Minibinder design against an Actinomycetospora ketosteroid isomerase-like protein

A loop proline was the landmark of this site on a ketosteroid isomerase-like protein from Actinomycetospora, with several side chains of a 69-residue minibinder gathered around its ring. All structures and binding effects described here came from computation, not from measurement.

Target sequence: MTDLIELTTRTWNDRDRTGYRDCYAEDAELVVPGLAGKGHEVLLDFWDENMAAFPDNHITVHRAVARDDVLVEESRLDATNTGPLAGPDGSPIPATGRSVSIPFAGIHVVRDGRITSSHFYWDTYDMLGQLGLLEH

Starting binder: MEELKKGKRFKALIEFSQIFGPPTLMYAIQNEDGSVELNGKIYTFEEFKELIEKAKRKSRLRSLIVEPL

The two are predicted to dock like this:
């Protein structure tokens, strides 16, 4: 069960877009702060936006726990924002040049060896602060 | 975009989501010449429709409320 977190993390860190996608059921739900949707298109949009904004990003898994069909991770993303951030209307926000270290939790439901639902949680205020995007 | 009918100018309240920021509420208003102003930028009507459709396809459109002017 926790092997699937290892696989999603490895495919993410290795920039294996297709491998990451294939960890998910075709109609899988993805929920993150600021986005909720279903299907591989939504998942890959999430992937593309992260890779564009943070070309050097790396995810470290600190712990993972499994019970029944539920998989939980406590992880962290480290990166430098050297690429454009996707803005709310699709307009790019210029890179800030700031480095970030963002703790996050993920709660996943697994069926037939694939993720059918991922809910990710992180502190958006902390993230925006680290990026230098909070107005004073 | 069946809500955006030709022949009547509109205003719209649009909520966009984003991954690395809060949801953002924007106002759109259609000018007399048919162009649409969104967040200080002018789009043709067709460009605006495509912007909305792209947002829907990428799960960035949280809400769209359209009213006639």
């Amino acid at each position: 069960m926790t092997d699937l977190i290892e696989l999603t993390t490895r495919t993410w860190n290795d920039r294996d877009r297709t491998g990451y996608r294939d960890c998910y059921a075709e109609d899988a739900e993805l929920v993150v702060p600021g986005l909720a949707g279903k299907g591989h298109e939504v998942l890959l949009d999430f992937w593309d936006e992260n890779m564009a904004a943070f070309p050097d990003n790396h995810i470290t898994v600190h712990r993972a726990v499994a019970r029944d069909d539920v998989l939980v991770e406590e992880s962290r993303l480290d990166a430098t924002n050297t690429g454009p951030l996707a803005g709310p209307d699709g307009s790019p926000i210029p890179a800030t040049g700031r480095s970030v270290s963002i703790p996050f939790a993920g709660i996943h439901v697994v069926r037939d060896g694939r993720i059918t639902s991922s809910h990710f949680y992180w502190d958006t205020y902390d993230m925006l602060g680290q990026l230098g995007l909070l107005e004073h | 975009m069946e809500e955006l009918k030709k022949g009547k100018r509109f205003k719209a309240l649009i909520e966009f989501s984003q991954i690395f920021g809060p949801p953002t509420l924007m106002y759109a208003i259609q000018n007399e010449d048919g162009s649409v102003e969104l967040n200080g930028k002018i789009y043709t009507f067709e460009e605006f429709k495509e912007l909305i459709e792209k947002a829907k396809r990428k799960s960035r459109l949280r809400s769209l409320i359209v009213e006639p002017l």

That proline, target Pro88, lay against binder Phe16, Gln18, Thr24 and Met26. Binder Ile19 and Phe20 reached from a loop onto hydrophobic surface, and binder Arg60 formed salt bridges with Asp45 and Glu49 on a target helix. Each mutant was made from and compared with the incumbent, the best design up to that point.

The first mutant combined Thr24Leu and Ser59Met, and its predicted affinity was lower. Strand residue Thr24 had rested on target Pro88, while loop residue Ser59 had grazed target Ala36 and Gly37. The mutant could not be placed reliably, leaving it unclear which larger side chain was responsible.

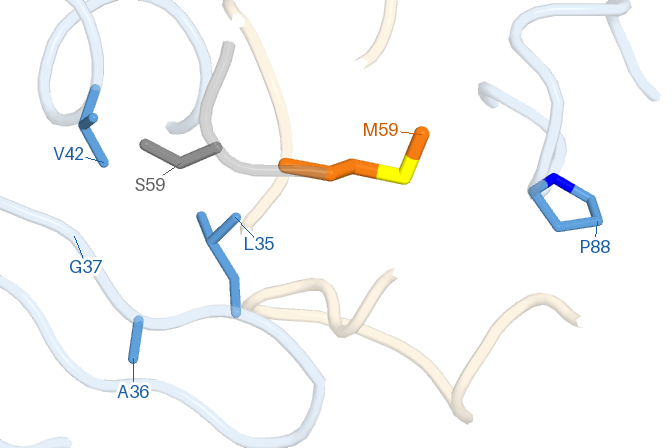
Ser59Met laid onto the earlier pose, old side chain gray and new orange, with target Leu35, Ala36, Gly37, Val42 and Pro88 in blue. The close-ups each come from a single predicted structure, whose polar contacts are dashed; some don't hold up in repeat predictions, and the text doesn't count them.

Phe16Ser, in the binder's first strand, lowered predicted affinity. The phenyl ring had covered target Pro88, and with serine no dependable binding pose emerged. Aromatic rings pair well with proline, and a small hydroxyl probably could not substitute.

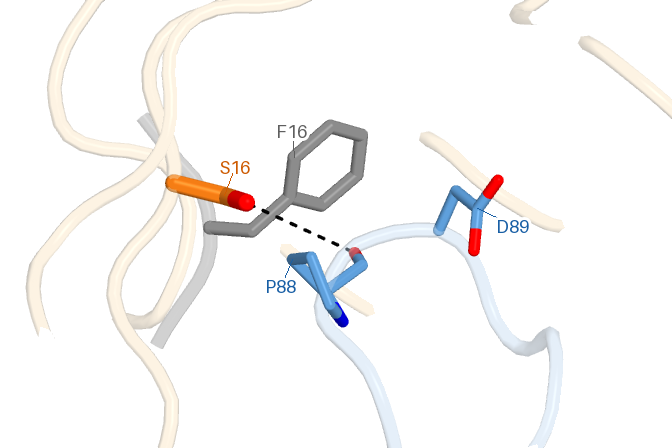
Phe16Ser with target Pro88 and Asp89.

Ile19Phe raised predicted affinity and became the incumbent. Isoleucine had touched target Val32, Leu35 and Phe46; phenylalanine kept the latter two and extended to Asp45 and Glu49. The larger ring seemed to span the space between target strand and helix better. Among other gains, binder Lys41 formed a hydrogen bond to target Ser91.

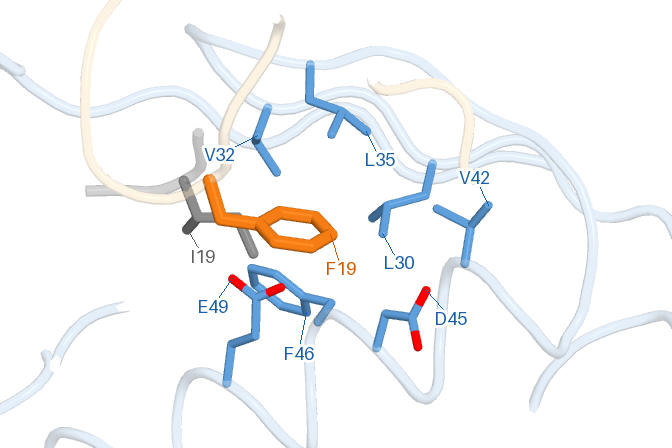
Ile19Phe with target Val32, Leu35, Asp45, Phe46 and Glu49.

With Gln18Met and Phe19Val together, predicted affinity was lower. Met18 stayed on target Pro88 but lacked glutamine's backbone hydrogen bond to target Gly34. Val19 met only Gly34, giving up target Leu35 and the helix. Valine was plausibly too short, although either replacement could have contributed.

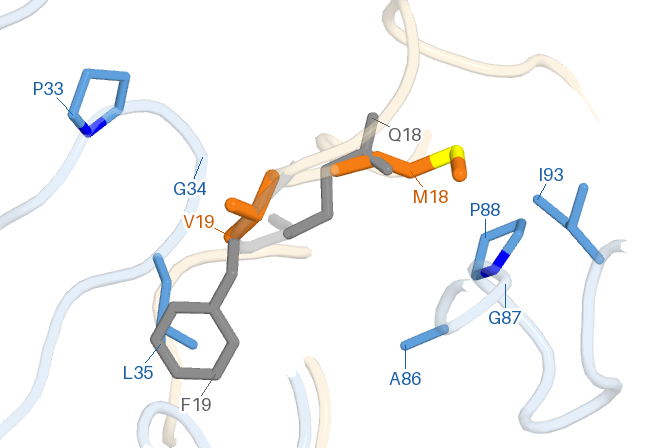
Phe19Val and Gln18Met with target Gly34, Leu35 and Pro88.

Ala55Gln, in the binder's helix, gave lower predicted affinity. Alanine had made no lasting contact, whereas glutamine formed a hydrogen bond to the backbone of target Pro88. The contacts did not explain the decline.

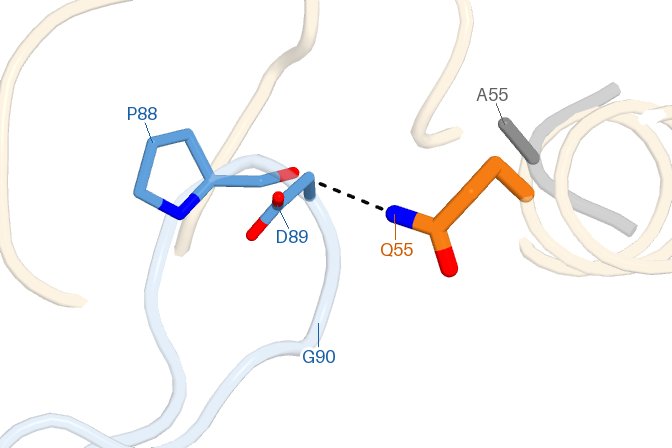
Ala55Gln with target Pro88, Asp89 and Gly90.

The mutant carrying Ala12Val and Gln18Ser had far lower predicted affinity. Strand residue Ala12 had no regular target partner, while Gln18 had engaged target Gly34 and Pro88. No reliable complex was obtained. Lost packing at position 18 or a disturbance of the binder's strand could have been the cause.

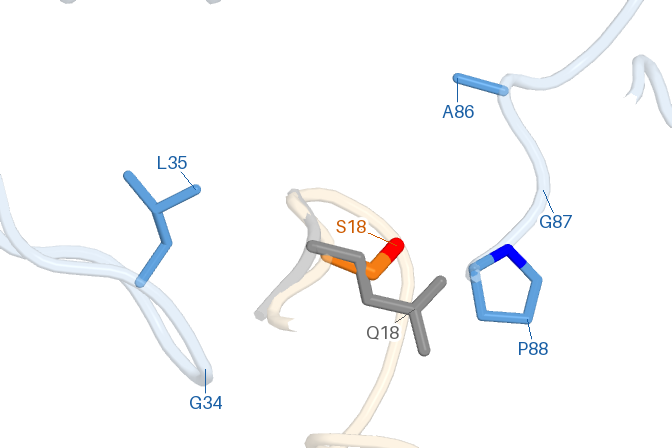
Gln18Ser with target Gly34, Leu35 and Pro88.

Ser59Asp left predicted affinity about the same and was not kept. Where serine had only brushed the target, aspartate lay against target Gly37 and Val42 and hydrogen-bonded to the Lys38 backbone. The cost of stripping water from a carboxylate may have offset those gains.

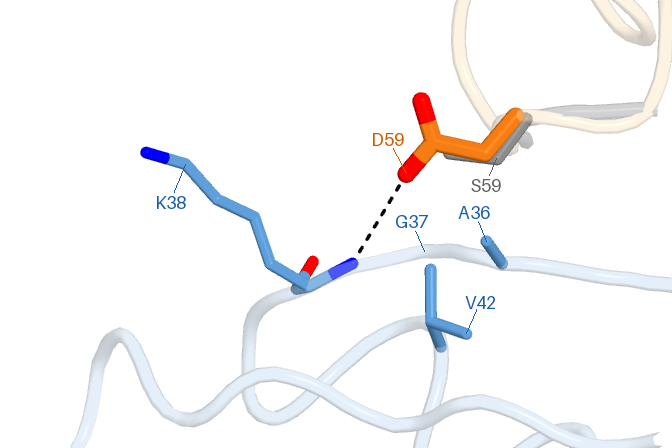
Ser59Asp with target Gly37, Lys38 and Val42.

Pairing Gln18Trp with Ala55Gln produced higher predicted affinity and a new incumbent. Position 18 gave up its backbone bond to target Gly34, but the indole spread across target Ala86, Gly87, Pro88 and Ile93. Gln55 again bonded to the Pro88 backbone. Since Ala55Gln alone had been unfavorable, the gain pointed to tryptophan, whose broad face probably suited this largely nonpolar stretch.

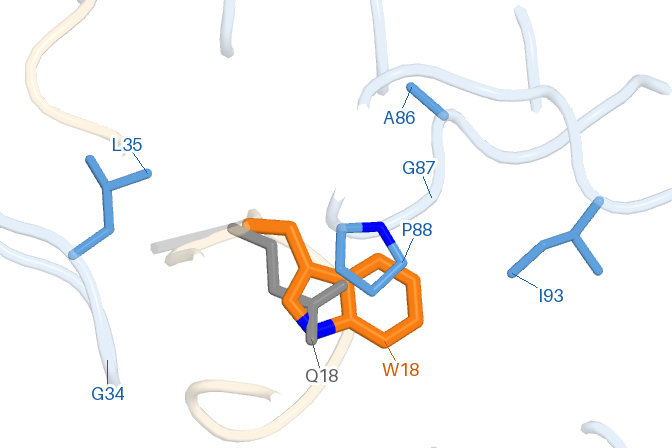
Gln18Trp with target Ala86, Gly87, Pro88 and Ile93.

Trp18Val with Gly21Leu sent predicted affinity far lower. The pair removed the indole from target Pro88 and enlarged a loop glycine that had skimmed target Pro33, Thr124, Met127 and Leu128. The mutant had no trustworthy pose. Reduced coverage, crowding and the loss of glycine's backbone freedom were all possible reasons.

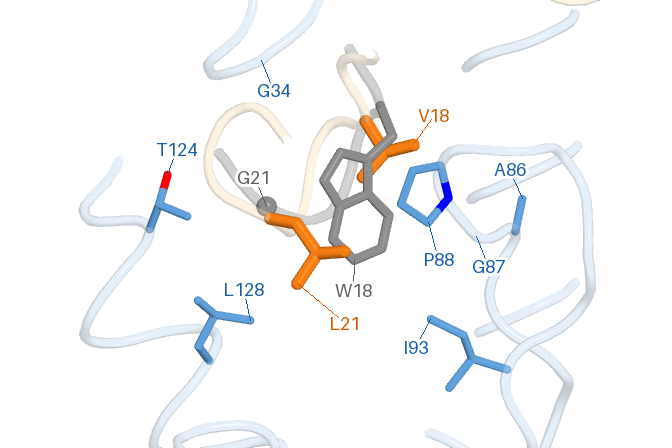
Trp18Val and Gly21Leu with target Pro88, Ile93, Thr124 and Leu128.

After Asn31Arg, predicted affinity was essentially unchanged, and the incumbent stood. Neither side chain at this position in the second strand held a target contact, so the added charge apparently found no partner.

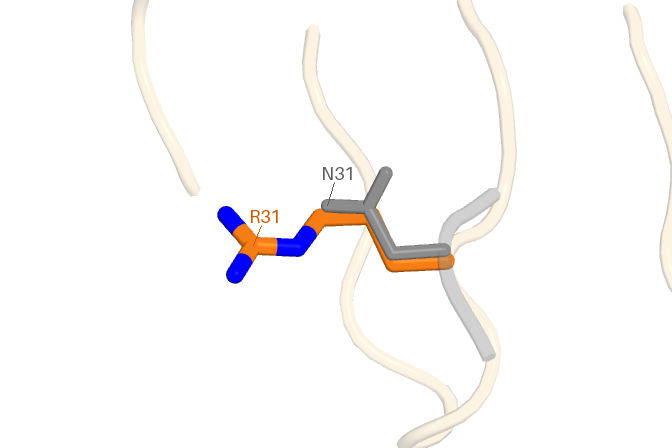
Asn31Arg, with no target residue close enough to draw.

Lys56Glu made no appreciable difference to predicted affinity and was set aside. This helix position engaged the target with neither charge, which probably explained why the reversal was tolerated.

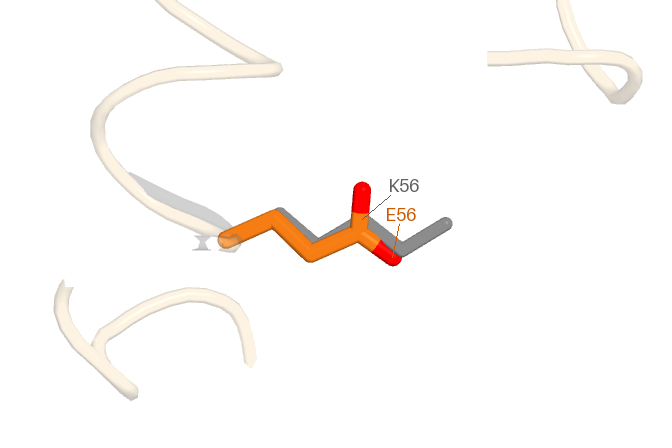
Lys56Glu, with no target residue in drawing range.

For Phe20Thr plus Arg60His, predicted affinity was much lower. Phe20 had nestled against target Glu49, Asn50, Phe54 and Leu85, and Arg60 had touched target Leu35 while pairing with Asp45 and Glu49. No convincing pose remained. Threonine offers little hydrophobic surface, and histidine is shorter than arginine and mostly uncharged, so either loss could have mattered.

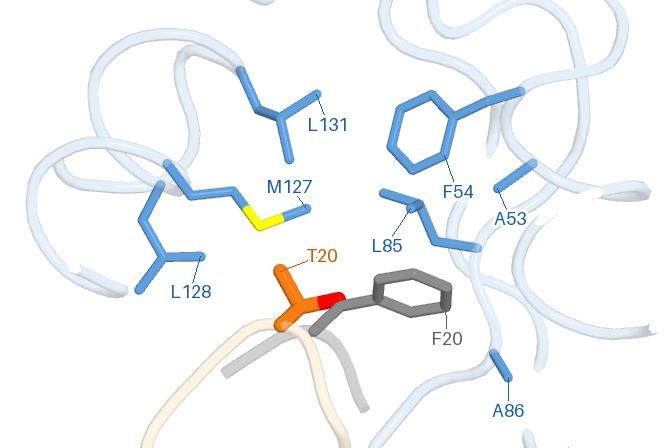
Phe20Thr with target Phe54, Leu85 and Met127.

Ser35Thr and Lys56Glu together kept predicted affinity about level, and neither was carried forward. Position 35 in the binder's third strand, like position 56, had no persistent target contact before or after.

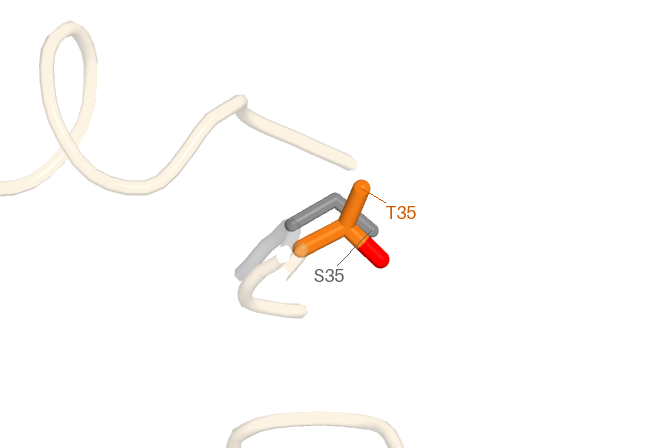
Ser35Thr, with no target residue near enough to show.

Combining Phe19Ile with Ser59Val lowered predicted affinity. Isoleucine retained target Leu35 and Phe46 but lost Val32, Asp45 and Glu49, while position 59 stayed at the fringe. Although Val59 was not tested alone, the result agreed with the earlier preference for phenylalanine at position 19.

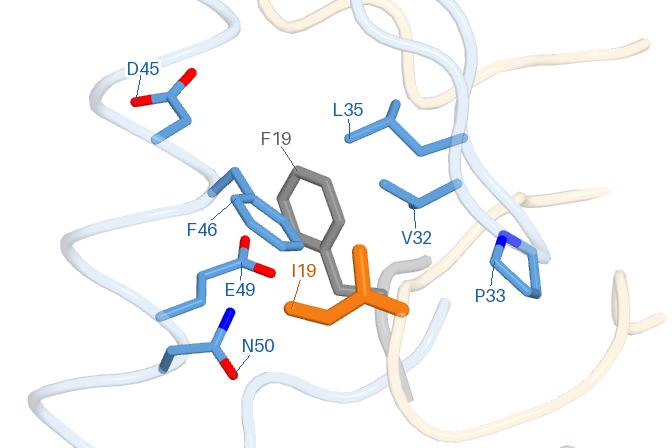
Phe19Ile with target Val32, Leu35, Asp45, Phe46 and Glu49.

The Arg57Lys mutant roughly matched the incumbent in predicted affinity and was not adopted. This helix position lost a glancing contact with target Glu41, and neighboring binder Lys58 lost its salt bridge to the same residue, suggesting that the bridge contributed little.

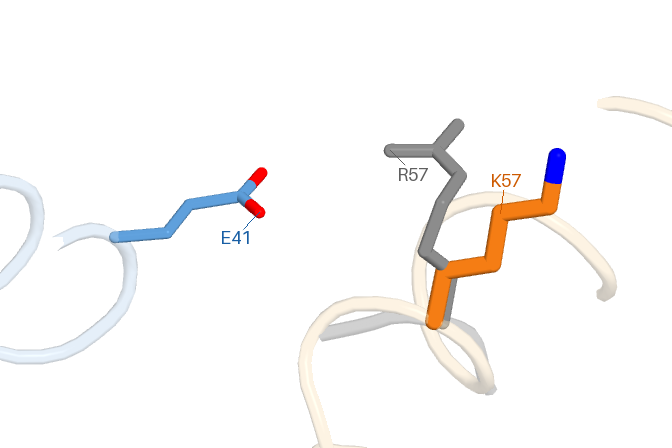
Arg57Lys with target Glu41.

Ile29Tyr, Asn39Gln and Ser59Asp jointly gave higher predicted affinity, and all three entered the incumbent. None of the new side chains held a steady target contact, and the faint contacts of Asn39 and Ser59 disappeared. Elsewhere, binder Leu38 settled against target Asp89 and binder Tyr43 hydrogen-bonded to target Ser91, while Trp18 left target Ala86. The benefit seemed indirect and could not be assigned to one replacement.

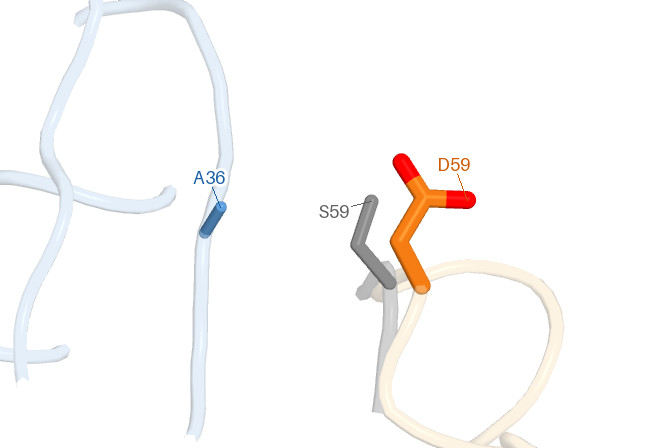
Ser59Asp with target Ala36.

Thr24Tyr resulted in lower predicted affinity. Tyrosine rested on target Pro88 as threonine had, but binder Leu38 and Tyr43 lost their contacts with target Asp89 and Ser91. The bulkier ring may have shifted how this target loop was seated.

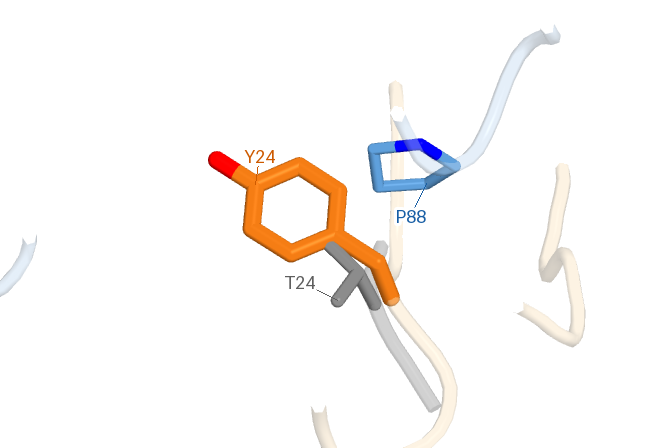
Thr24Tyr with target Pro88.

The best design overall carried Gln18Trp, Ile19Phe, Ile29Tyr, Asn39Gln, Ala55Gln and Ser59Asp. Its predicted affinity was far higher than that of the starting binder, and its interface was modelled with moderate confidence.

Final binder: MEELKKGKRFKALIEFSWFFGPPTLMYAYQNEDGSVELQGKIYTFEEFKELIEKQKRKDRLRSLIVEPL

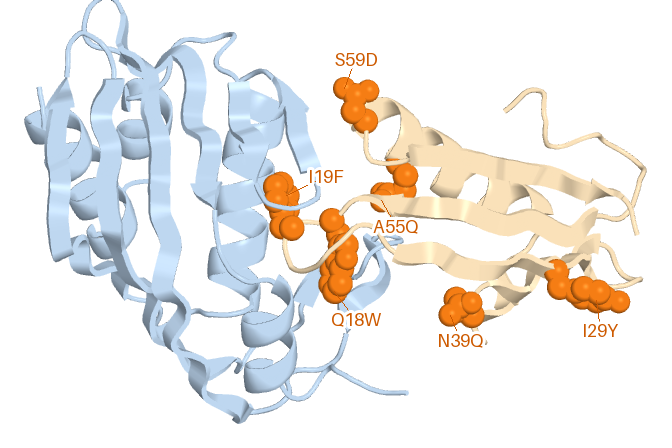
The final complex, with the target pale blue, the binder pale orange and side chains that differ from the start as orange spheres.

Taken together, the predictions favored aromatic side chains on two patches of the target. Around target Pro88, they favored binder Phe16 and Trp18, supported by Met26 and a compact Thr24, with Leu38 and Tyr43 reaching target Asp89 and Ser91. On the other patch, they favored binder Phe19 against target Leu35 and Phe46, and retained Phe20 against target Phe54 and Leu85. The best model also met the acidic target Asp45 and Glu49 with long, positive side chains, binder Lys58 and Arg60, and tied binder Ser17 to the backbone of target Gly34.

The predictions disfavored serine at binder position 16 and tyrosine at 24, along with double mutants that shrank positions 18, 19 or 20, enlarged Gly21 or removed Arg60. Replacements at positions 31, 35, 56 and 57 mattered little, and an added hydrogen bond at the rim was not by itself enough to raise predicted affinity.